# Shaping a minibinder for a Leucobacter SprT-like protein

The target is a SprT-like domain-containing protein from Leucobacter, possibly just one domain of it. Its site combines an exposed strand, neighbouring histidines and loops rich in arginine and lysine.

Target sequence: MTVDRQRAADIARELIAEHLGDGWSFAFDTAKRRAGACHYTKHSITVSRYFTEQATQEEFTQVVLHEIAHALAGADAGHGPEWAVTARALGYSGARTLETPFAREKAAWLGSCPGGHDHYRYRRPTRPLSCSLCSKRFDKRFLIEWTFVPHSARKTR

Starting binder, 65 residues: MKRVVEQALFRFGNNTALVQLIKEETDDKVTYRLRIEPDAGDLSDEQIEEILEDFRDDYPDVELE

Predicted complex (target, then binder):
Amino acid sequence: MTVDRQRAADIARELIAEHLGDGWSFAFDTAKRRAGACHYTKHSITVSRYFTEQATQEEFTQVVLHEIAHALAGADAGHGPEWAVTARALGYSGARTLETPFAREKAAWLGSCPGGHDHYRYRRPTRPLSCSLCSKRFDKRFLIEWTFVPHSARKTR
Amino acid sequence: MKRVVEQALFRFGNNTALVQLIKEETDDKVTYRLRIEPDAGDLSDEQIEEILEDFRDDYPDVELE
Repeated sequence: MTVDRQRAADIARELIAEHLGDGWSFAFDTAKRRAGACHYTKHSITVSRYFTEQATQEEFTQVVLHEIAHALAGADAGHGPEWAVTARALGYSGARTLETPFAREKAAWLGSCPGGHDHYRYRRPTRPLSCSLCSKRFDKRFLIEWTFVPHSARKTR
Repeated sequence: MKRVVEQALFRFGNNTALVQLIKEETDDKVTYRLRIEPDAGDLSDEQIEEILEDFRDDYPDVELE
């Protein structure tokens, strides 16, 4: 039950106007791994269009509230107490967001490790990486083998 | 001069990371750096590369602070 894109934009703009005023704007961005962002210099909140395509209305709203809390608390607050109090007052509950990456079907680099885990990258990996599910620290026994697979060559089940 | 121009949240299972995009202006040069603050513990090299990949769509030369 994913949120309609126009409805999502209306929700975001209403929340932003309510809590931040007319000086702040909303836009969708093309991030594939982050759900939302607070742009302090531009006075803008953005949410990934790819995240939005897979999100419920509640999940989308929580991301917007998260970013509004950052705008209110300021960059120096991070996720500290001032941010946490602000976010709670806005109605942020910390509800689980979708796992990254949001647009796995667009990833042309598929990886596998000796442990049988699947990995996805949008750009050619620039250095050897080991599977973090097999071992938290880099371990050459669990190197990820990357294969380029164009979107046209992949089949979805 | 350094300032945070953007901030975003990344989630990796039960861990999250606050990522700040920092703009550095010196004499004739503008550069961008990422500051990554994980909530529960260190991120793996793979997770750090995922964050860099995401920002390099808009900031191709970005590196860690």

The binder lays its first strand alongside the target's Cys38 and Tyr40, while its acidic helix faces the target's Arg33, Arg121, Arg123 and Arg127. All structures and binding effects here are computed, not measured. Each trial edits the incumbent, the best design so far, and is compared with it.

## The helix and the basic loops

Q: What does R56L do in the binder's helix?

A: It is expected to help, and becomes the incumbent. Arg56 only grazes the target's Arg123, whereas leucine rests against it. Removing a positive charge beside another probably outweighs the lost salt bridge between binder Asp54 and target Arg34.

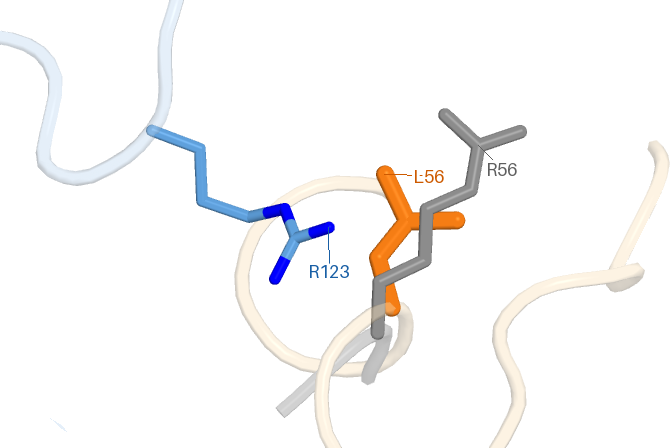
R56L beside the target's Arg123, with the old side chain gray, the new one orange and target residues blue. Only one of the repeated predictions is pictured each time, with dashes for its possible hydrogen bonds; the discussion ignores those that don't recur across predictions.

Q: How does D54Y, in the same helix, fare?

A: It is expected to hurt badly. Asp54 hydrogen-bonds to the backbone of the target's Arg33, but the tyrosine variant cannot be placed reliably. A bulky, neutral ring may suit this basic loop poorly.

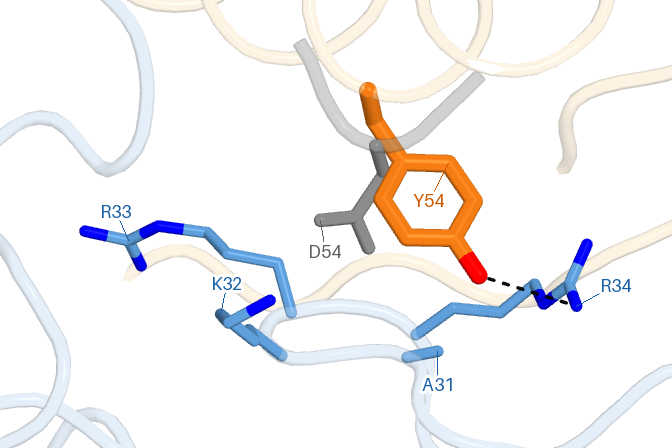
D54Y with target residues Ala31 to Arg34.

Q: What about the helix edits E53D and F55W together?

A: The pair is expected to hurt. Glu53 forms salt bridges with the target's Arg33 and Arg121, which the shorter aspartate loses. Trp55 touches the target's Arg34 more than phenylalanine does, so lost reach at 53 is the likelier cause, though neither edit is tested alone.

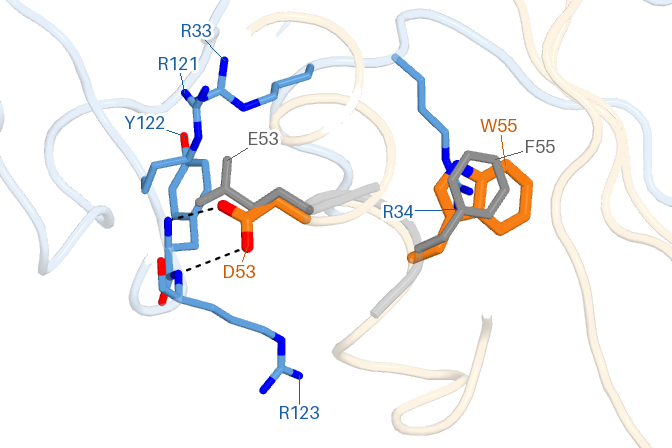
E53D and F55W with the target's Arg33, Arg34, Arg121 and Arg123.

## The strands and the helix beside them

Q: How does Q7L affect the first strand?

A: The edit is expected to hurt. Leucine keeps the backbone pairing with the target's Cys38 and still lies against Tyr40 and His70. It cannot make glutamine's hydrogen bonds to those side chains, which probably explains the cost.

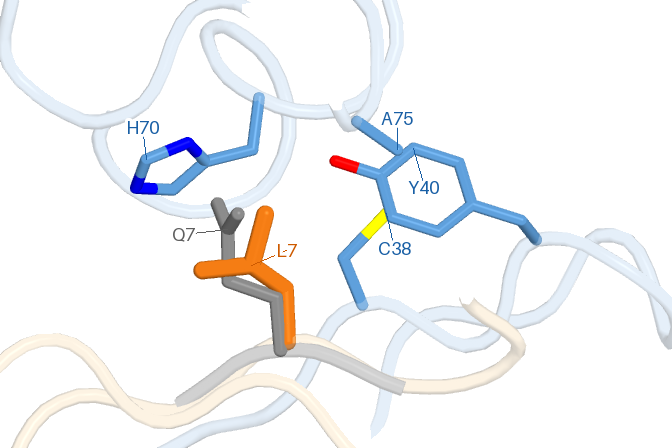
Q7L with the target's Cys38, Tyr40 and His70.

Q: What follows from A8K in the strand with E46K in the helix?

A: Together they are expected to hurt greatly. Ala8 nestles against the target's Arg34 and Ala37, and Glu46 hydrogen-bonds to its His119 and Ser132. The variant has no dependable placement, and either lysine could be unwelcome on so positive a surface.

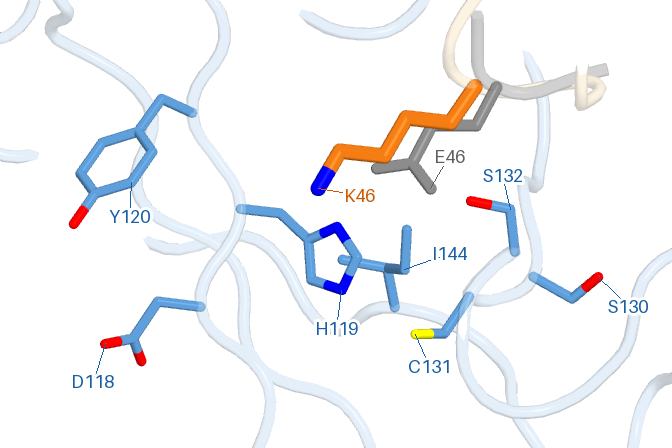
E46K laid onto the earlier design's pose, near the target's His119 and Ser132.

Q: What happens with Q7Y?

A: This is expected to hurt. Tyrosine reaches the backbone of the target's Ala75 and Gly78 but gives up the hydrogen bonds to Tyr40 and His70. Binder residues 4, 5 and 8 also lose contacts, and new backbone pairing at binder Leu9 apparently cannot compensate.

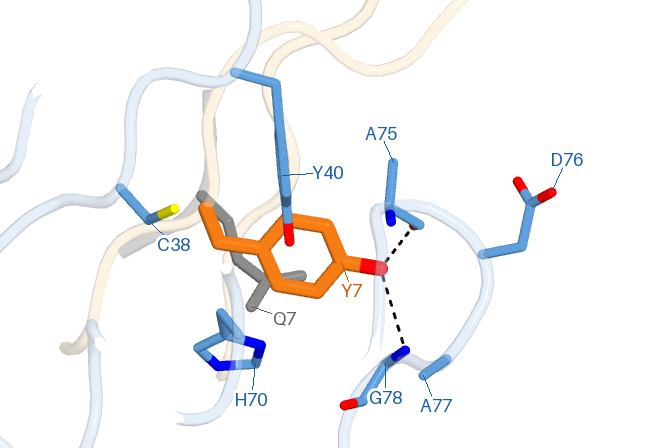
Q7Y with the target's Tyr40, His70, Ala75 and Gly78.

Q: How do L18V, in the second strand, and D54S fare?

A: They are expected to hurt severely. Leu18 covers the target's His70, Gly78 and His79, while Asp54 holds the backbone of its Arg33. With both shortened, the modelled arrangement is uncertain, and the blame cannot be divided.

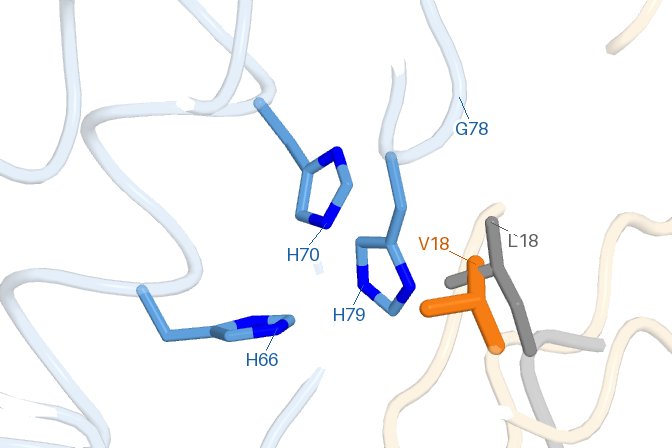
L18V with the target's His70, Gly78 and His79.

Q: What if Q7D is combined with D54N?

A: The combination is expected to hurt. No trustworthy complex emerges, so the new contacts are unknown. Aspartate may fall short of glutamine's target partners, Tyr40 and His70, while asparagine removes a negative charge beside the target's Arg33.

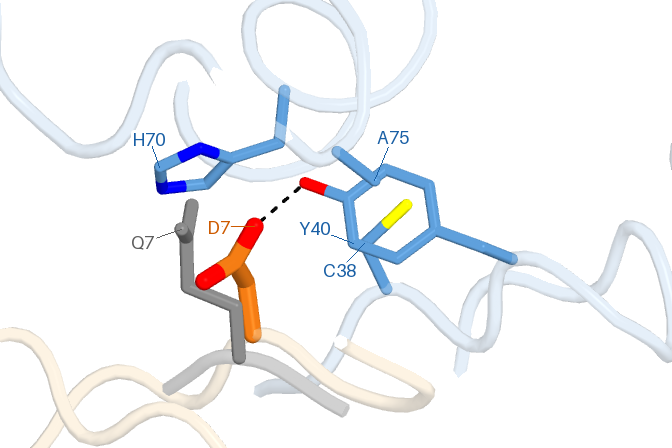
Q7D with the target's Cys38, Tyr40 and His70.

Q: And F10W in the first strand, with D54A?

A: These edits are expected to hurt considerably. Phe10 leans on the target's Arg33 and Arg34, and the variant finds no convincing fit. Tryptophan may crowd that loop, but losing Asp54's carboxylate could be explanation enough.

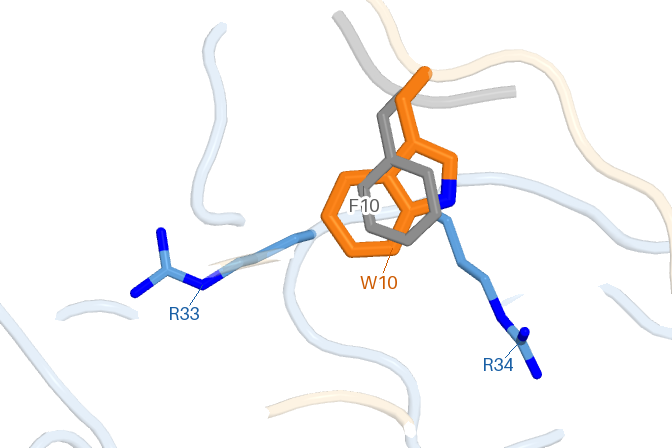
F10W laid onto the earlier design's pose, beside the target's Arg33 and Arg34.

## The first strand and the start of the helix

Q: What comes of V5I in the strand and Q47R in the helix?

A: They are expected to help greatly, and both enter the incumbent. Ile5 keeps valine's contacts with the target's Tyr40 and Thr41. Unlike Gln47, which has no steady partner, Arg47 hydrogen-bonds to the target's Ser132. Binder Ser44 and Glu46 also settle against that serine, and binder Asp45 gains a salt bridge to target Arg127. This suggests a better-seated helix, although neither edit is isolated.

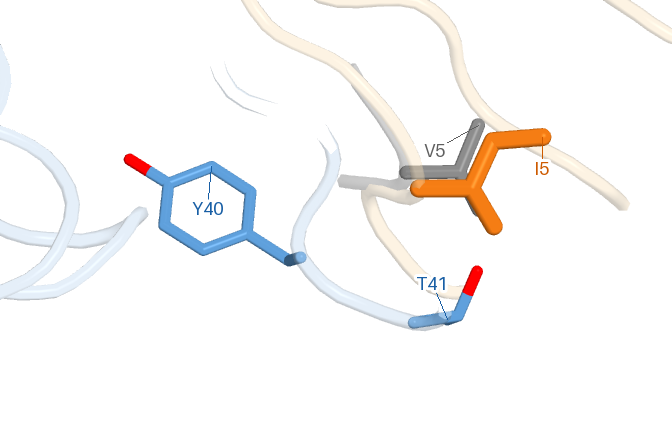
V5I with the target's Tyr40 and Thr41.

Q: How does Q7N compare?

A: It is expected to hurt badly. Asparagine retains glutamine's bonds to the target's Cys38, Tyr40 and His70, so local contacts do not explain the result. Binder residues 3 and 5 lose the target's Thr41, and 44 loses its Ser132; perhaps the shorter side chain pulls the binder askew.

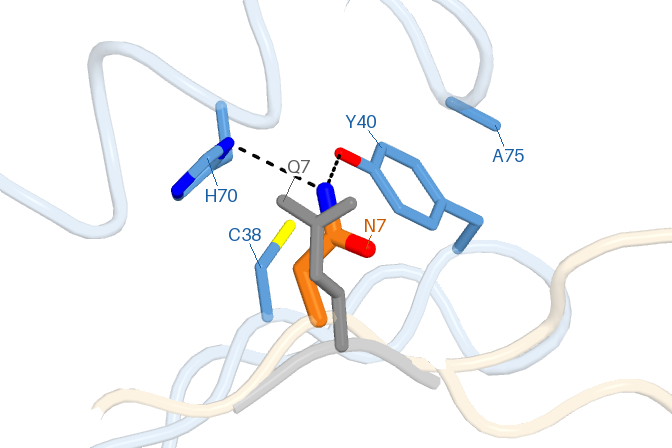
Q7N with the target's Cys38, Tyr40 and His70.

Q: What do the strand edits A8I and R11I bring?

A: They are expected to hurt. Ile8 touches the same target residues as alanine. Ile11 trades arginine's hydrogen bonds with the target's Tyr92 and Thr100 for nonpolar contact with Ala35 and Phe51. That exchange may be costly, as may the binder's lost contact with target Thr41.

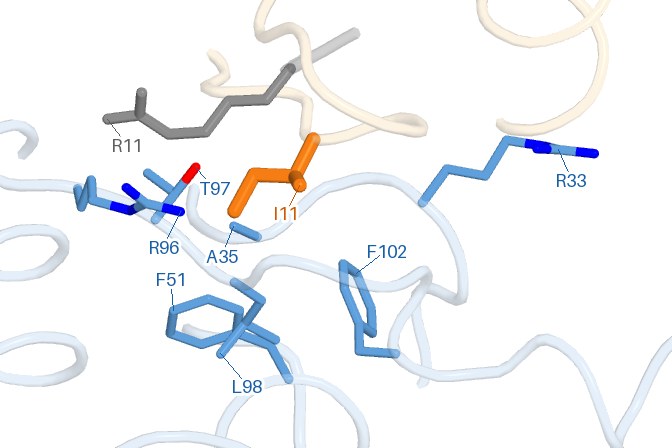
R11I with the target's Arg33, Ala35 and Phe51.

Q: What is the effect of E50K in the helix?

A: It is expected to hurt substantially. Glu50 forms a salt bridge with the target's Arg33. Lysine loses it and lies against Arg33, Leu98 and Arg121, bonding to His119 as the binder shifts. Charge repulsion is a plausible cause.

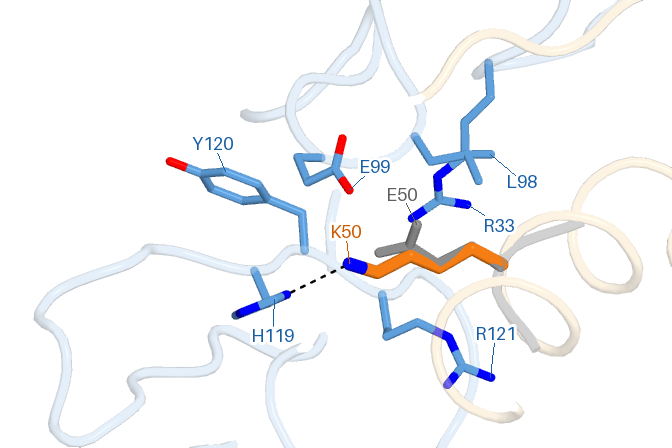
E50K with the target's Arg33, Leu98, His119 and Arg121.

Q: What about V4F in the strand with E46F in the helix?

A: The pair is expected to hurt greatly. Phe4 keeps valine's contact with the target's Ala75 but loses Tyr40. Phe46 lies among the target's His119, Arg121, Ser132 and Ile144 without glutamate's hydrogen bonds to His119 and Ser132. Binder Asp45 also loses its salt bridge. Added bulk seems a poor substitute, though either edit could be responsible.

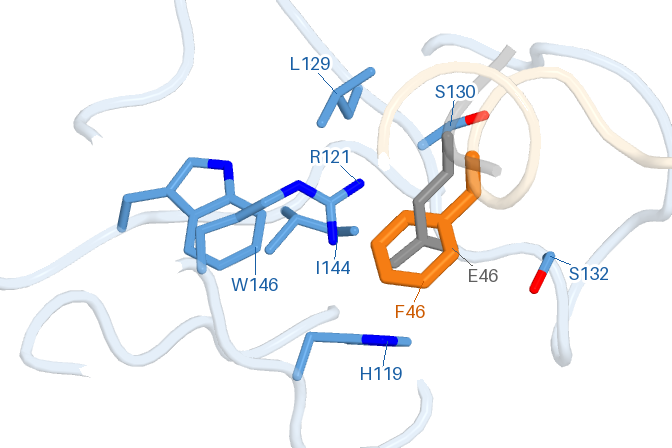
E46F with the target's His119, Arg121, Ser132 and Ile144.

## Around the target's loops

Q: How do T16S, in the second strand, and D54E fare?

A: They are expected to help, and both are carried forward. Position 16 has no steady target contact either way. Glu54 keeps the negative charge and the hydrogen bonds to the backbone of the target's Lys32 and Arg33. It loses the bond to Arg34 but rests against that residue and Ala31. Extra reach may contribute, though an indirect effect of Ser16 remains possible.

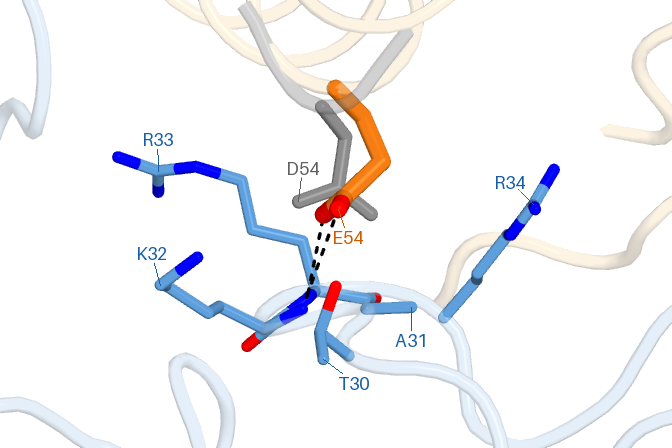
D54E with target residues Ala31 to Arg34.

Q: What do E6M in the strand and S44T in the loop before the helix do?

A: They are expected to help, giving a new incumbent. Met6 gives up a salt bridge with the target's Arg34 and lies across Ala37 as well as His39. Ser44 only brushes the target's Ser132 and Lys136; threonine contacts both and hydrogen-bonds to Ser132, while binder Arg47 loses its bond there. Either snugger fit could account for the gain.

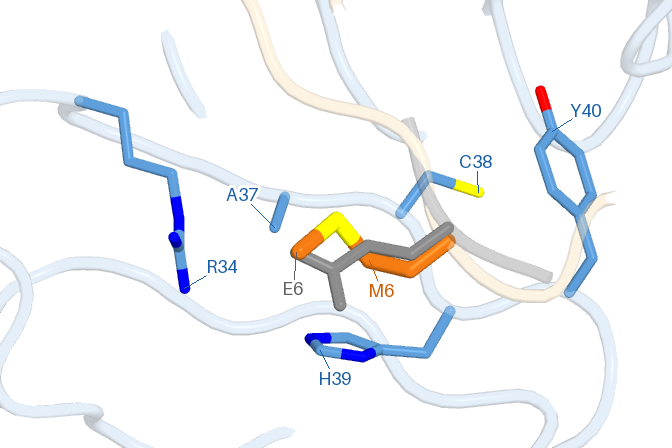
E6M with the target's Arg34, Ala37 and His39.

## What the target wants

The best design carries V5I, E6M, T16S, S44T, Q47R, D54E and R56L. It is predicted to bind far better than the start, with a confidently modelled interface.

Final sequence: MKRVIMQALFRFGNNSALVQLIKEETDDKVTYRLRIEPDAGDLTDERIEEILEEFLDDYPDVELE

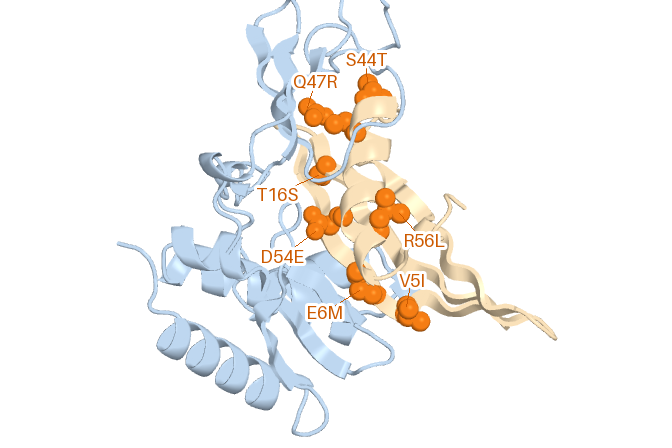
The final complex, with the target pale blue, the binder pale orange and side chains that differ from the start as orange spheres.

The predictions favor a binder strand paired with the target's Cys38 and Tyr40. Glutamine at 7, bonding to the target's Tyr40 and His70, beats every replacement tried. Nonpolar side chains at 4, 5, 6, 8, 10 and 18 surround it, with arginine at 11, although these preferences rest on paired edits.

Along the binder's helix, they favor glutamate at 50 and probably 53 for the target's arginines, glutamate at 46 for its His119 and Ser132, and a carboxylate at 54 for the backbone around its Arg33. Leucine at 56 suits the target's Arg123, while threonine at 44 and arginine at 47 fit beside its Ser132.

They argue against reversing the helix's acidic charges, neutralizing 54, shortening the glutamine at 7, or trading well-placed hydrogen bonds for bulk.